Editing a minibinder against a Corynebacterium carboxylic ester hydrolase

The target was a carboxylic ester hydrolase from Corynebacterium: MSSPVEVTCPAGTVIGTSDGSISTFHSIPFAHFPARFDDAEMAPKGELIDAQKANPNTVALTIVAPKRAKDAPVIVHIHGGRFEMGSHEDEASPGKRLAENGVILVRIGYRKKLEGLVPFPDDQPHHFRAVDEVNLGLEWVQQNIESFGGDPTNVTLTGQSAGAAIVLWLMRKDHYRGAFRRAIAMSPAFPHKNFRQRKSSLRIPTTRTWLNRANQKTLERAYQRVRRRYPTDMALGPTPLQPEEMADIPLVISSHDKEFQHPIIGKRLTNKIVLRWVKKVVDNAPGKVWHVKFTKNSRHCDELFPLFDGPLTPWLVDYAKTGDPNLTPETALALPPATAKR

The starting minibinder was: MSEKIRLKSAEREGSHALLVLYANREGLEKLLEIIKERKEEVKKEGNYPLGMFPAREVLLSFKRKKASDELIKVKLWMEAEDAEAILKKIEAYS

Predicted structure:
């Protein structure tokens, strides 16, 4: 049984649903694009924002909060999906158990495929629209989360796979804006070839003006040409970063024994790149880094559900509350079986 | 000015700091000016101002709860060097 609940915040009056102990606000818009390849701006202030139903095909955010939160720690989660799928409504990172323990979960979405990830020839260095949108969503959290009972000075930024790559990119000195105090990067993944190497496979111009005029079928065919040319890698996405360029912010980073399931081709190279980045981050990032190695044949992103609704949830809650991961710099863990109970 | 802006605590975390302040409406407006001034100083030094940008939006969100001479709790997260500079400017405001 659920009933409407309202929160008045700087963005407007947001209507969600409550089951009596927690409140859920689905698909709150935070971004506006004049045209689909333009940079995002903060969504205009609304009067009434109906957040009672999921709308996963929009650029939006979801909030799951304790009914009576005050100064609650906030976890912001960034979904994965190779920069081509996933949304702020994905339930692999559920918020109910976090909210029952006094922690607000925010899931932030971003534009995918060409709209989010294609670089323009005249872009500033290190500019990806998807990354900037997550940063804009973090700004929305800074402006509004206090009205939901959250503490905007106690935000833990988390991300999985492609989402972890966004987290690491947001930790760059030229991207960090003070919108989070610590981060968790779960199985981060980057494309192993840069856009310059892929541009010819698109067979279309990549200027903002041309892309904004192109019809959807042309854009989809172009994306599929890159995807088919590079079937074992991400088609688009942020390139690897230099860890020395990161801000001095605490980071927990995870990896798995079996980051890839396919034994023969391509995926092995991508796994090597992920583990190489993890080692570079551990050795060279300016802030404190803890590396959690999940053992016993764990696979890419197996820790996601156990963290949000499973045996690792108490750890995640405590870390969000205290800022102390209670880990050694390199920690090995065996995950419980997938069927382990809550 | 202890009547308008009062420091409760300043806690360092690595190269950053968490400031906890109490301020009335006049104090909040002055704090925004001080933060803007510090951001401009950082830019003039050829640096990128980090950790100070959300502070204005946090202060503005507190405005809606209060609208009087009452002191309102304000929390700010920024680089430790910027926190020190801001506290110095607050002392000078007295």
């Amino acid at each position: 049984m659920s009933s409407p609940v309202e929160v008045t915040c700087p963005a407007g009056t947001v209507i969600g649903t409550s089951d009596g102990s927690i409140s859920t606000f689905h698909s709150i818009p935070f971004a506006h694009f004049p045209a689909r390849f333009d940079d995002a701006e903060m969504a205009p202030k609304g009067e009434l924002i109906d957040a009672q139903k999921a709308n996963p095909n929009t650029v939006a955010l979801t909030i799951v909060a304790p009914k009576r939160a005050k100064d609650a720690p906030v976890i912001v989660h960034i979904h994965g999906g190779r920069f081509e799928m996933g949304s702020h409504e994905d339930e692999a990172s559920p918020g109910k158990r976090l909210a029952e323990n006094g922690v607000i979960l925010v899931r932030i979405g971003y534009r995918k495929k060409l709209e989010g990830l294609v670089p323009f020839p005249d872009d500033q260095p290190h500019h990806f629209r998807a990354v900037d949108e997550v940063n804009l969503g973090l700004e929305w959290v800074q402006q509004n989360i206090e009205s939901f009972g959250g503490d905007p000075t106690n935000v833990t930024l988390t991300g999985q796979s492609a989402g972890a790559a966004i987290v690491l990119w947001l930790m760059r000195k030229d991207h960090y804006r003070g919108a989070f105090r610590r981060a968790i990067a779960m199985s981060p993944a980057f494309p192993h070839k840069n856009f310059r190497q892929r541009k010819s496979s698109l067979r279309i111009p990549t200027t903002r003006t041309w892309l904004n005029r192109a019809n959807q079928k042309t854009l989809e065919r172009a994306y599929q040409r890159v995807r088919r040319r590079y079937p074992t890698d991400m088609a688009l996405g942020p390139t690897p970063l230099q860890p020395e360029e990161m801000a001095d912010i605490p980071l927990v980073i995870s990896s798995h024994d079996k980051e890839f399931q396919h034994p023969i081709i391509g995926k092995r190279l991508t796994n090597k790149i992920v583990l190489r980045w993890v080692k570079k981050v551990v050795d060279n990032a300016p802030g404190k880094v803890w590396h959690v190695k999940f053992t016993k044949n764990s696979r890419h992103c197996d820790e996601l559900f156990p963290l949000f609704d499973g045996p690792l949830t108490p750890w995640l809650v405590d870390y969000a509350k205290t800022g102390d991961p209670n880990l050694t710099p390199e920690t090995a863990l065996a995950l419980p079986p997938a069927t382990a109970k809550r | 000015m202890s009547e308008k802006i009062r420091l409760k605590s300043a806690e360092r975390e690595g190269s950053h700091a968490l400031l906890v302040l109490y301020a009335n409406r006049e104090g909040l407006e002055k704090l925004l000016e001080i933060i803007k001034e510090r951001k401009e100083e950082v830019k003039k030094e050829g640096n990128y101002p980090l950790g100070m940008f959300p502070a204005r939006e946090v202060l503005l969100s507190f405005k809606r709860k209060k609208a009087s001479d009452e002191l309102i709790k304000v929390k700010l997260w920024m680089e430790a060097e910027d926190a020190e500079a801001i506290l110095k400017k607050i002392e000078a405001y007295s």

Every structure and outcome here was predicted, and none was measured.

Round 1 paired S15Y with W77E, and predicted binding was far weaker than in the starting design, which remained the parent. The binder's loop residue Ser15 had hydrogen-bonded to target Asp248. Its Trp77, on strand 3, had hydrogen-bonded to target Tyr176 and rested against Gly178 and Arg181. The variant could not be placed reliably, and either edit may have been responsible.

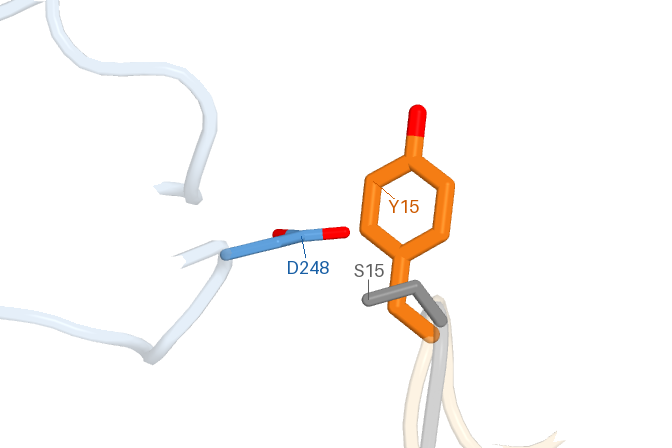
S15Y near target Asp248, overlaid on the parent's pose, with the old side chain gray, the new orange and the target blue. Each close-up shows one of several predicted models, with close polar atoms joined by dashes; the description keeps to bonds found in a majority of the models.

In round 2, the binder bearing L18Q and W77K was predicted to fall far short of the parent. No dependable pose emerged. Binder Leu18, on strand 2, had leaned on target Thr153, so both edits replaced packing side chains with flexible, polar ones.

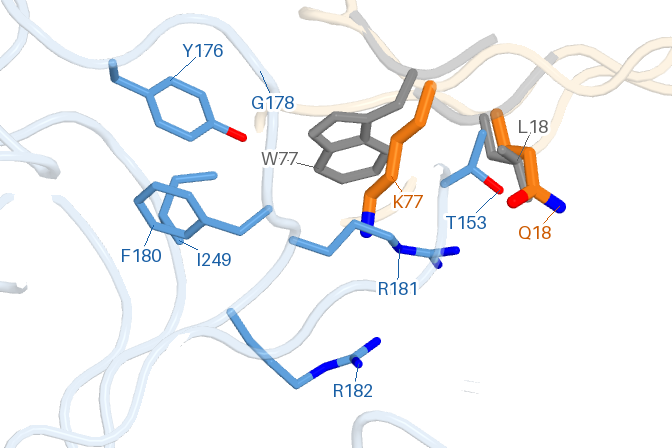
W77K and L18Q on the parent's pose, near target Thr153, Tyr176, Gly178 and Arg181.

Round 3 tried E57S with K75Y, and the computed verdict was an impaired binder. Glu57, on the binder's helix 2, had sat near the like-charged target Glu139, while Ser57 met target Arg177 in a different pose. Tyr75 gave up the binder's salt bridge to target Asp151, which may have outweighed any relief from repulsion.

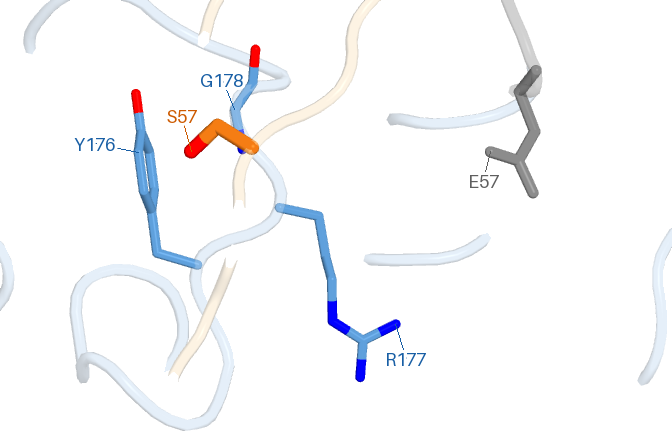
E57S in the new pose, with target Tyr176, Arg177 and Gly178.

When it came to L18M and R64V in round 4, predicted binding got worse. The binder sat differently, its Met18 reaching target Arg181 as well as Thr153. Its Val64 grazed target Glu146, where arginine had had no stable partner. These contacts did not explain the decline.

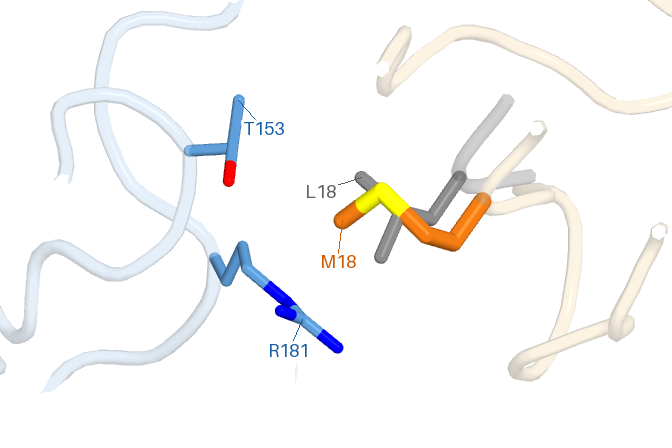
L18M with target Thr153 and Arg181.

In round 5's E13W variant, modelled binding was weaker than in the parent. Glu13, on the binder's first strand, had formed a salt bridge with target Arg181. Tryptophan lay against that arginine in a shifted pose, suggesting that bulk was a poor substitute for opposite charge.

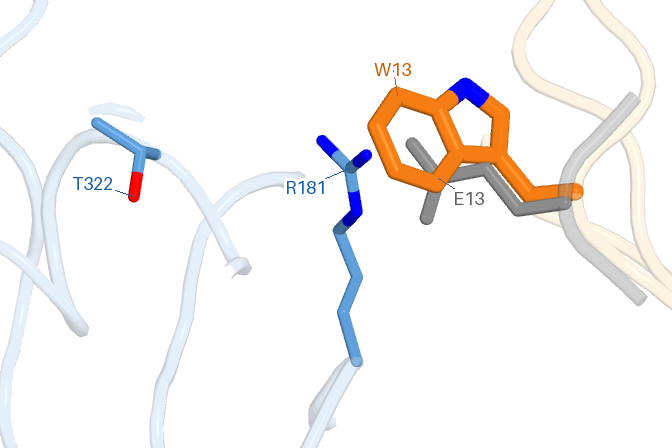
E13W with target Arg181 and Thr322.

Round 6's binder, bearing K65Q and L76M, underperformed the parent in the predictions. Its Gln65 gained a hydrogen bond to target Asp71, while Met76 lost leucine's faint touch on target Thr153. The pose shifted, and binder Leu18 and Lys75 also stopped packing against Thr153, perhaps costing more than the new contacts repaid.

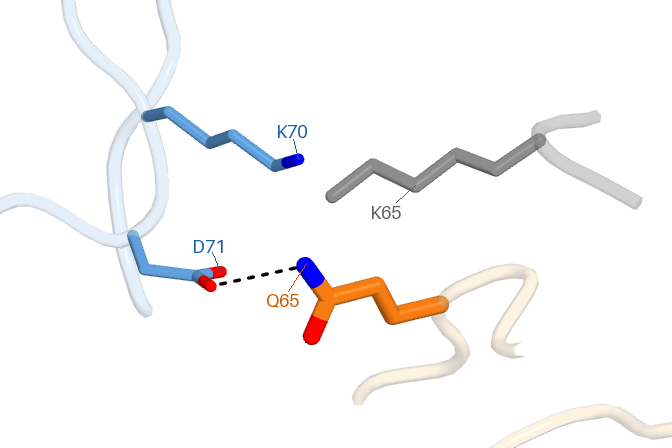
K65Q in the new pose, with target Lys70 and Asp71.

For Y48W and K75N in round 7, the predicted verdict was a poorer binder. Its loop residue Tyr48 had rested on target Asp174, but tryptophan found no lasting contact. Binder Asn75 still met target Thr153 but could not form the salt bridge to Asp151, again hinting that lysine's charge mattered.

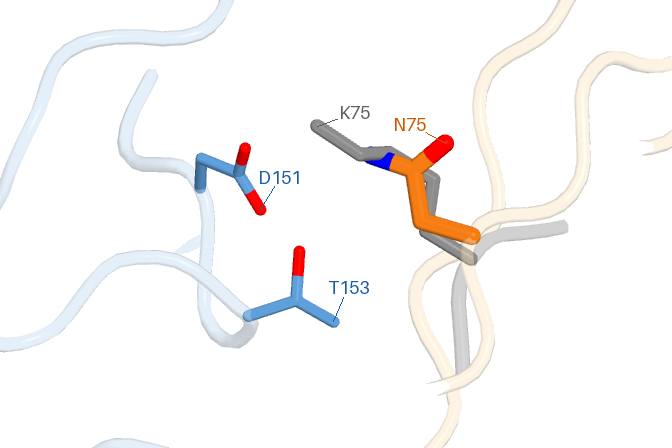
K75N with target Asp151 and Thr153.

With G51Y and W77N in round 8, predicted binding got far worse, and no reliable pose emerged. Binder Gly51 had skimmed target Arg177 and Gly178, where tyrosine might not fit. Every variant lacking the binder's Trp77 had now fared very badly, suggesting an anchor, although each carried a second edit.

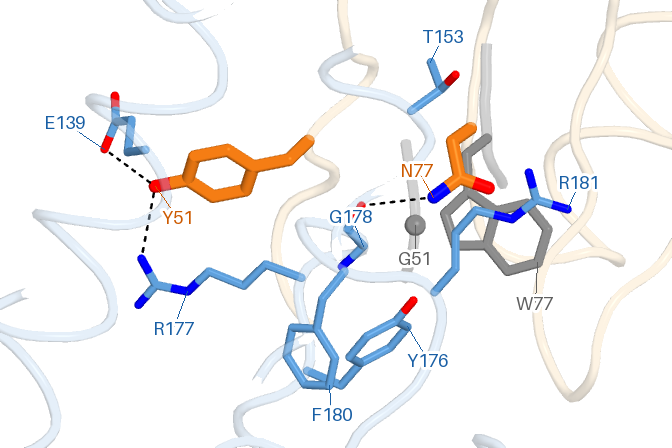
W77N and G51Y near target Tyr176, Arg177, Gly178 and Arg181.

In round 9's L50R variant, the computed hold on the target was weaker than the parent's. Leu50, in a binder loop, had brushed target Lys173 and Tyr176, whereas arginine found no steady partner and the pose shifted. A positive charge may have been unwelcome near that lysine.

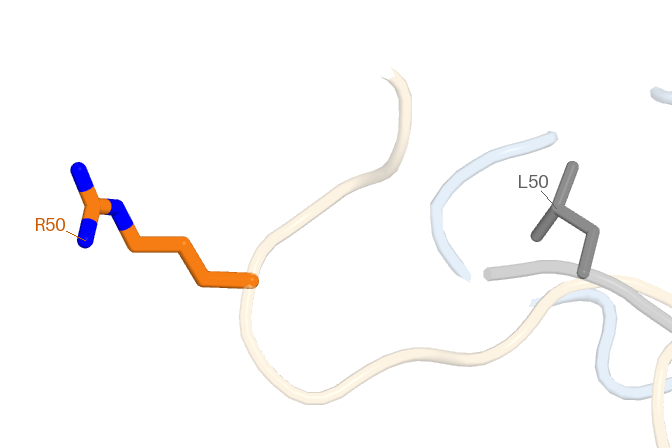
L50R, with the parent overlaid on the new pose.

In round 10, the binder bearing L59R was predicted to outperform the parent. Leu59, on helix 2, had made no lasting contact. In a shifted pose, arginine formed a salt bridge with target Glu139, hydrogen-bonded to the backbone of Arg177 and lay against Gln142, Gly178 and Ala179. Its reach and charge seemed to suit this polar patch, and the variant became the parent.

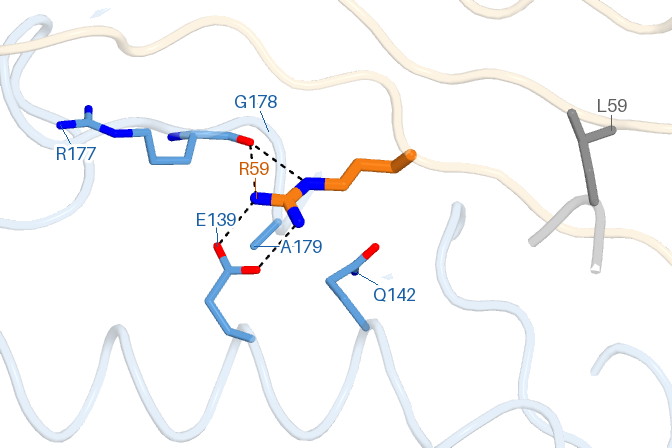
L59R in the new pose, with target Glu139, Gln142, Arg177, Gly178 and Ala179.

Round 11 combined F53M and L60N, and the computed verdict was a severely impaired binder. Both helix 2 positions had touched the target only lightly. Met53 now pressed against target Glu139, Gln142, Arg177 and Ala179, while binder Asn60 hydrogen-bonded to the target backbone at Gln142 and Gln143. The pose was different, and methionine may have displaced binder Arg59 from its patch.

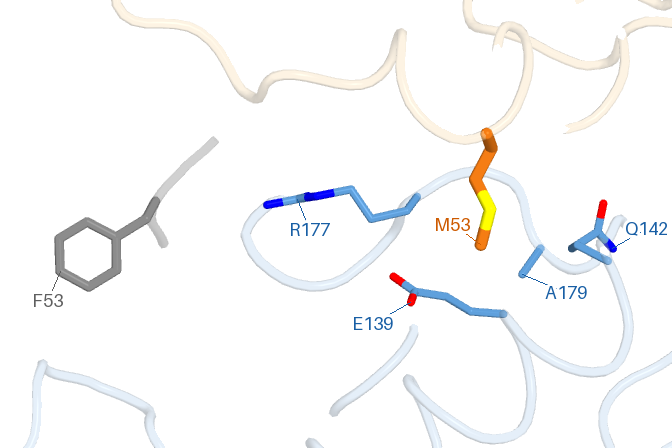
F53M in the new pose, with target Glu139, Gln142, Arg177 and Ala179.

As for R59F in round 12, predicted binding got worse. Phenylalanine could supply neither arginine's salt bridge nor its hydrogen bond, and it found no stable contact. As the pose shifted, binder Ser61 also lost its hydrogen bond to target Glu146.

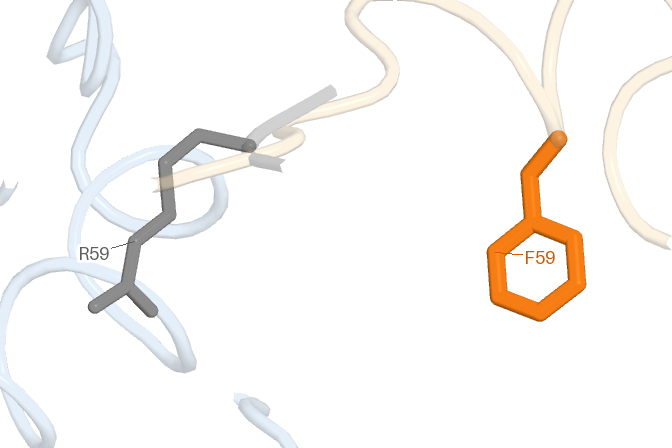
R59F, with the parent overlaid on the new pose.

In round 13's R59K variant, modelled binding was weaker than in the parent. Lysine hydrogen-bonded to the backbone of target Lys173 and lay against Tyr176 and Arg177, without the bridge to Glu139. Charge alone was apparently insufficient, perhaps because arginine's broad guanidinium group can engage several partners at once.

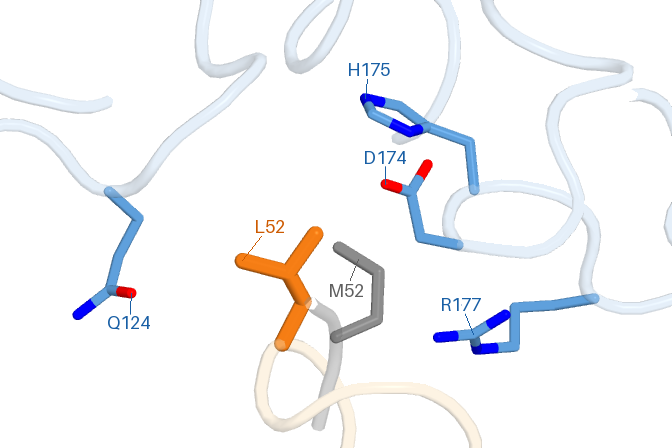
R59K in the new pose, with target Lys173, Tyr176, Arg177 and Gly178.

Round 14's binder, bearing M52L and A55Y, was predicted to perform about like the parent. Its loop residue Met52 had rested on target Asp174, which leucine only grazed, and neither alanine nor tyrosine at position 55 held a contact. Binder Phe53 settled against target Arg177, possibly compensating. Neither edit was kept.

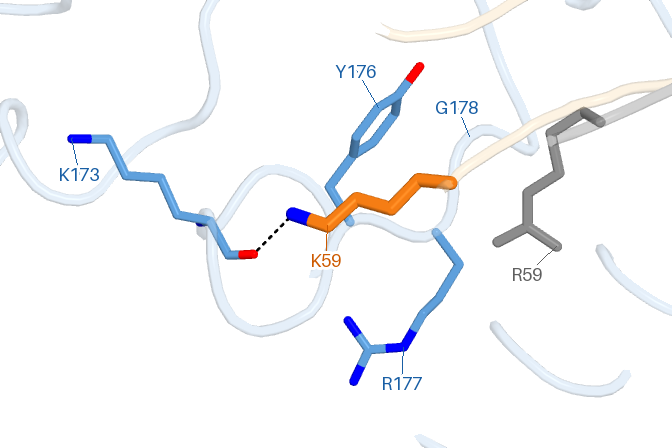
M52L with target Gln124, Asp174, His175 and Arg177.

For M52R and A55S in round 15, the computed verdict was an improved binder. Arg52 traded methionine's contact with target Asp174 for a salt bridge to Asp132 and a hydrogen bond to His127. Binder Ser55 merely brushed target Arg177. The new charge pair may have helped, but the edits were not tested separately, and both were carried forward.

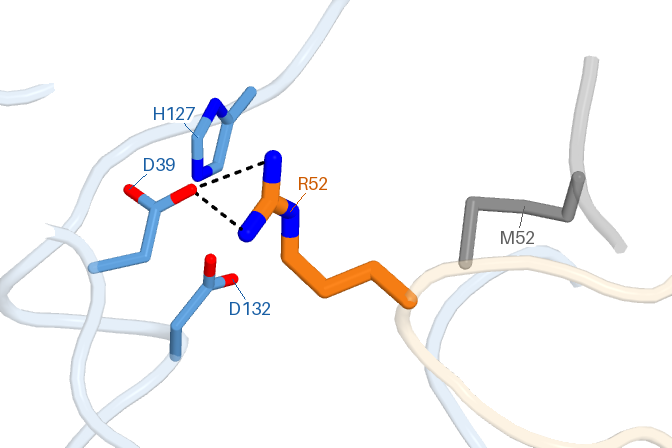
M52R in the new pose, with target Asp39, His127 and Asp132.

When it came to P54E and V58E in round 16, predicted binding got better. Binder Val58 had lacked a steady partner, but glutamate formed a salt bridge with target Lys45 and lay against Pro10 and Gln143. Binder Glu54 lost proline's backbone hydrogen bond to target Arg177. As the pose shifted, the binder's Ser55 gained hydrogen bonds to target Glu139, while its Arg52 lost the bridge to target Asp132. The benefit may have come from this whole rearrangement, and both edits were kept.

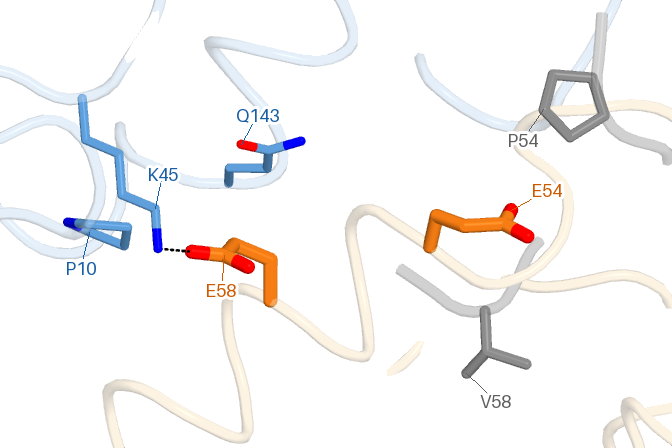
V58E and P54E in the new pose, with target Pro10, Lys45 and Gln143.

The best design carried M52R, P54E, A55S, V58E and L59R, and was predicted to bind far better than the start, with a confidently modelled interface. Its sequence was: MSEKIRLKSAEREGSHALLVLYANREGLEKLLEIIKERKEEVKKEGNYPLGRFESREERLSFKRKKASDELIKVKLWMEAEDAEAILKKIEAYS

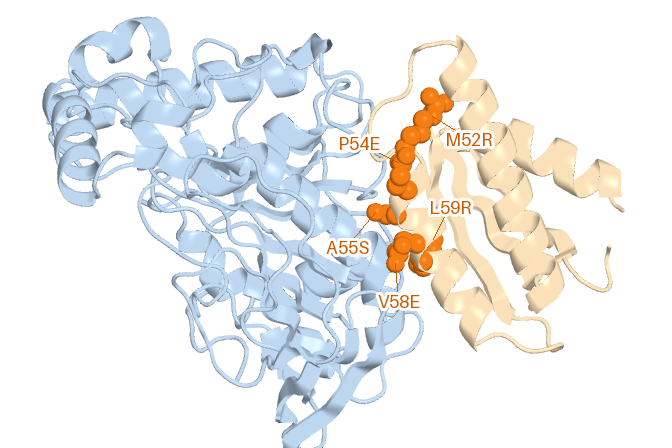
The final complex, with the target pale blue, the binder pale orange and the side chains changed from the start as orange spheres.

For this target, the predictions favored keeping the contacts made by the binder's strands. These were a large aromatic Trp77 against target Tyr176, Gly178 and Arg181, an acidic Glu13 facing target Arg181, and a basic Lys75 facing target Asp151. Around them, binder His16 and Leu18 rested on target Tyr176 and Thr153 respectively, and binder Lys73 paired with target Asp71.

Along the binder's helix 2, the predictions favored mostly polar side chains with matching partners: a small Ser55 hydrogen-bonding to target Glu139 and Gln143, an acidic Glu58 for target Lys45, and arginine at 59. In the final pose that arginine had moved from target Glu139 to Glu146, which it shared with binder Lys63, while the binder's aromatic Phe62 covered target Thr8, Cys9 and Pro10. The predictions argued against replacing the binder's Trp77, removing its charges at 13 or 75, putting arginine at 50, or settling for leucine, phenylalanine or even lysine at 59.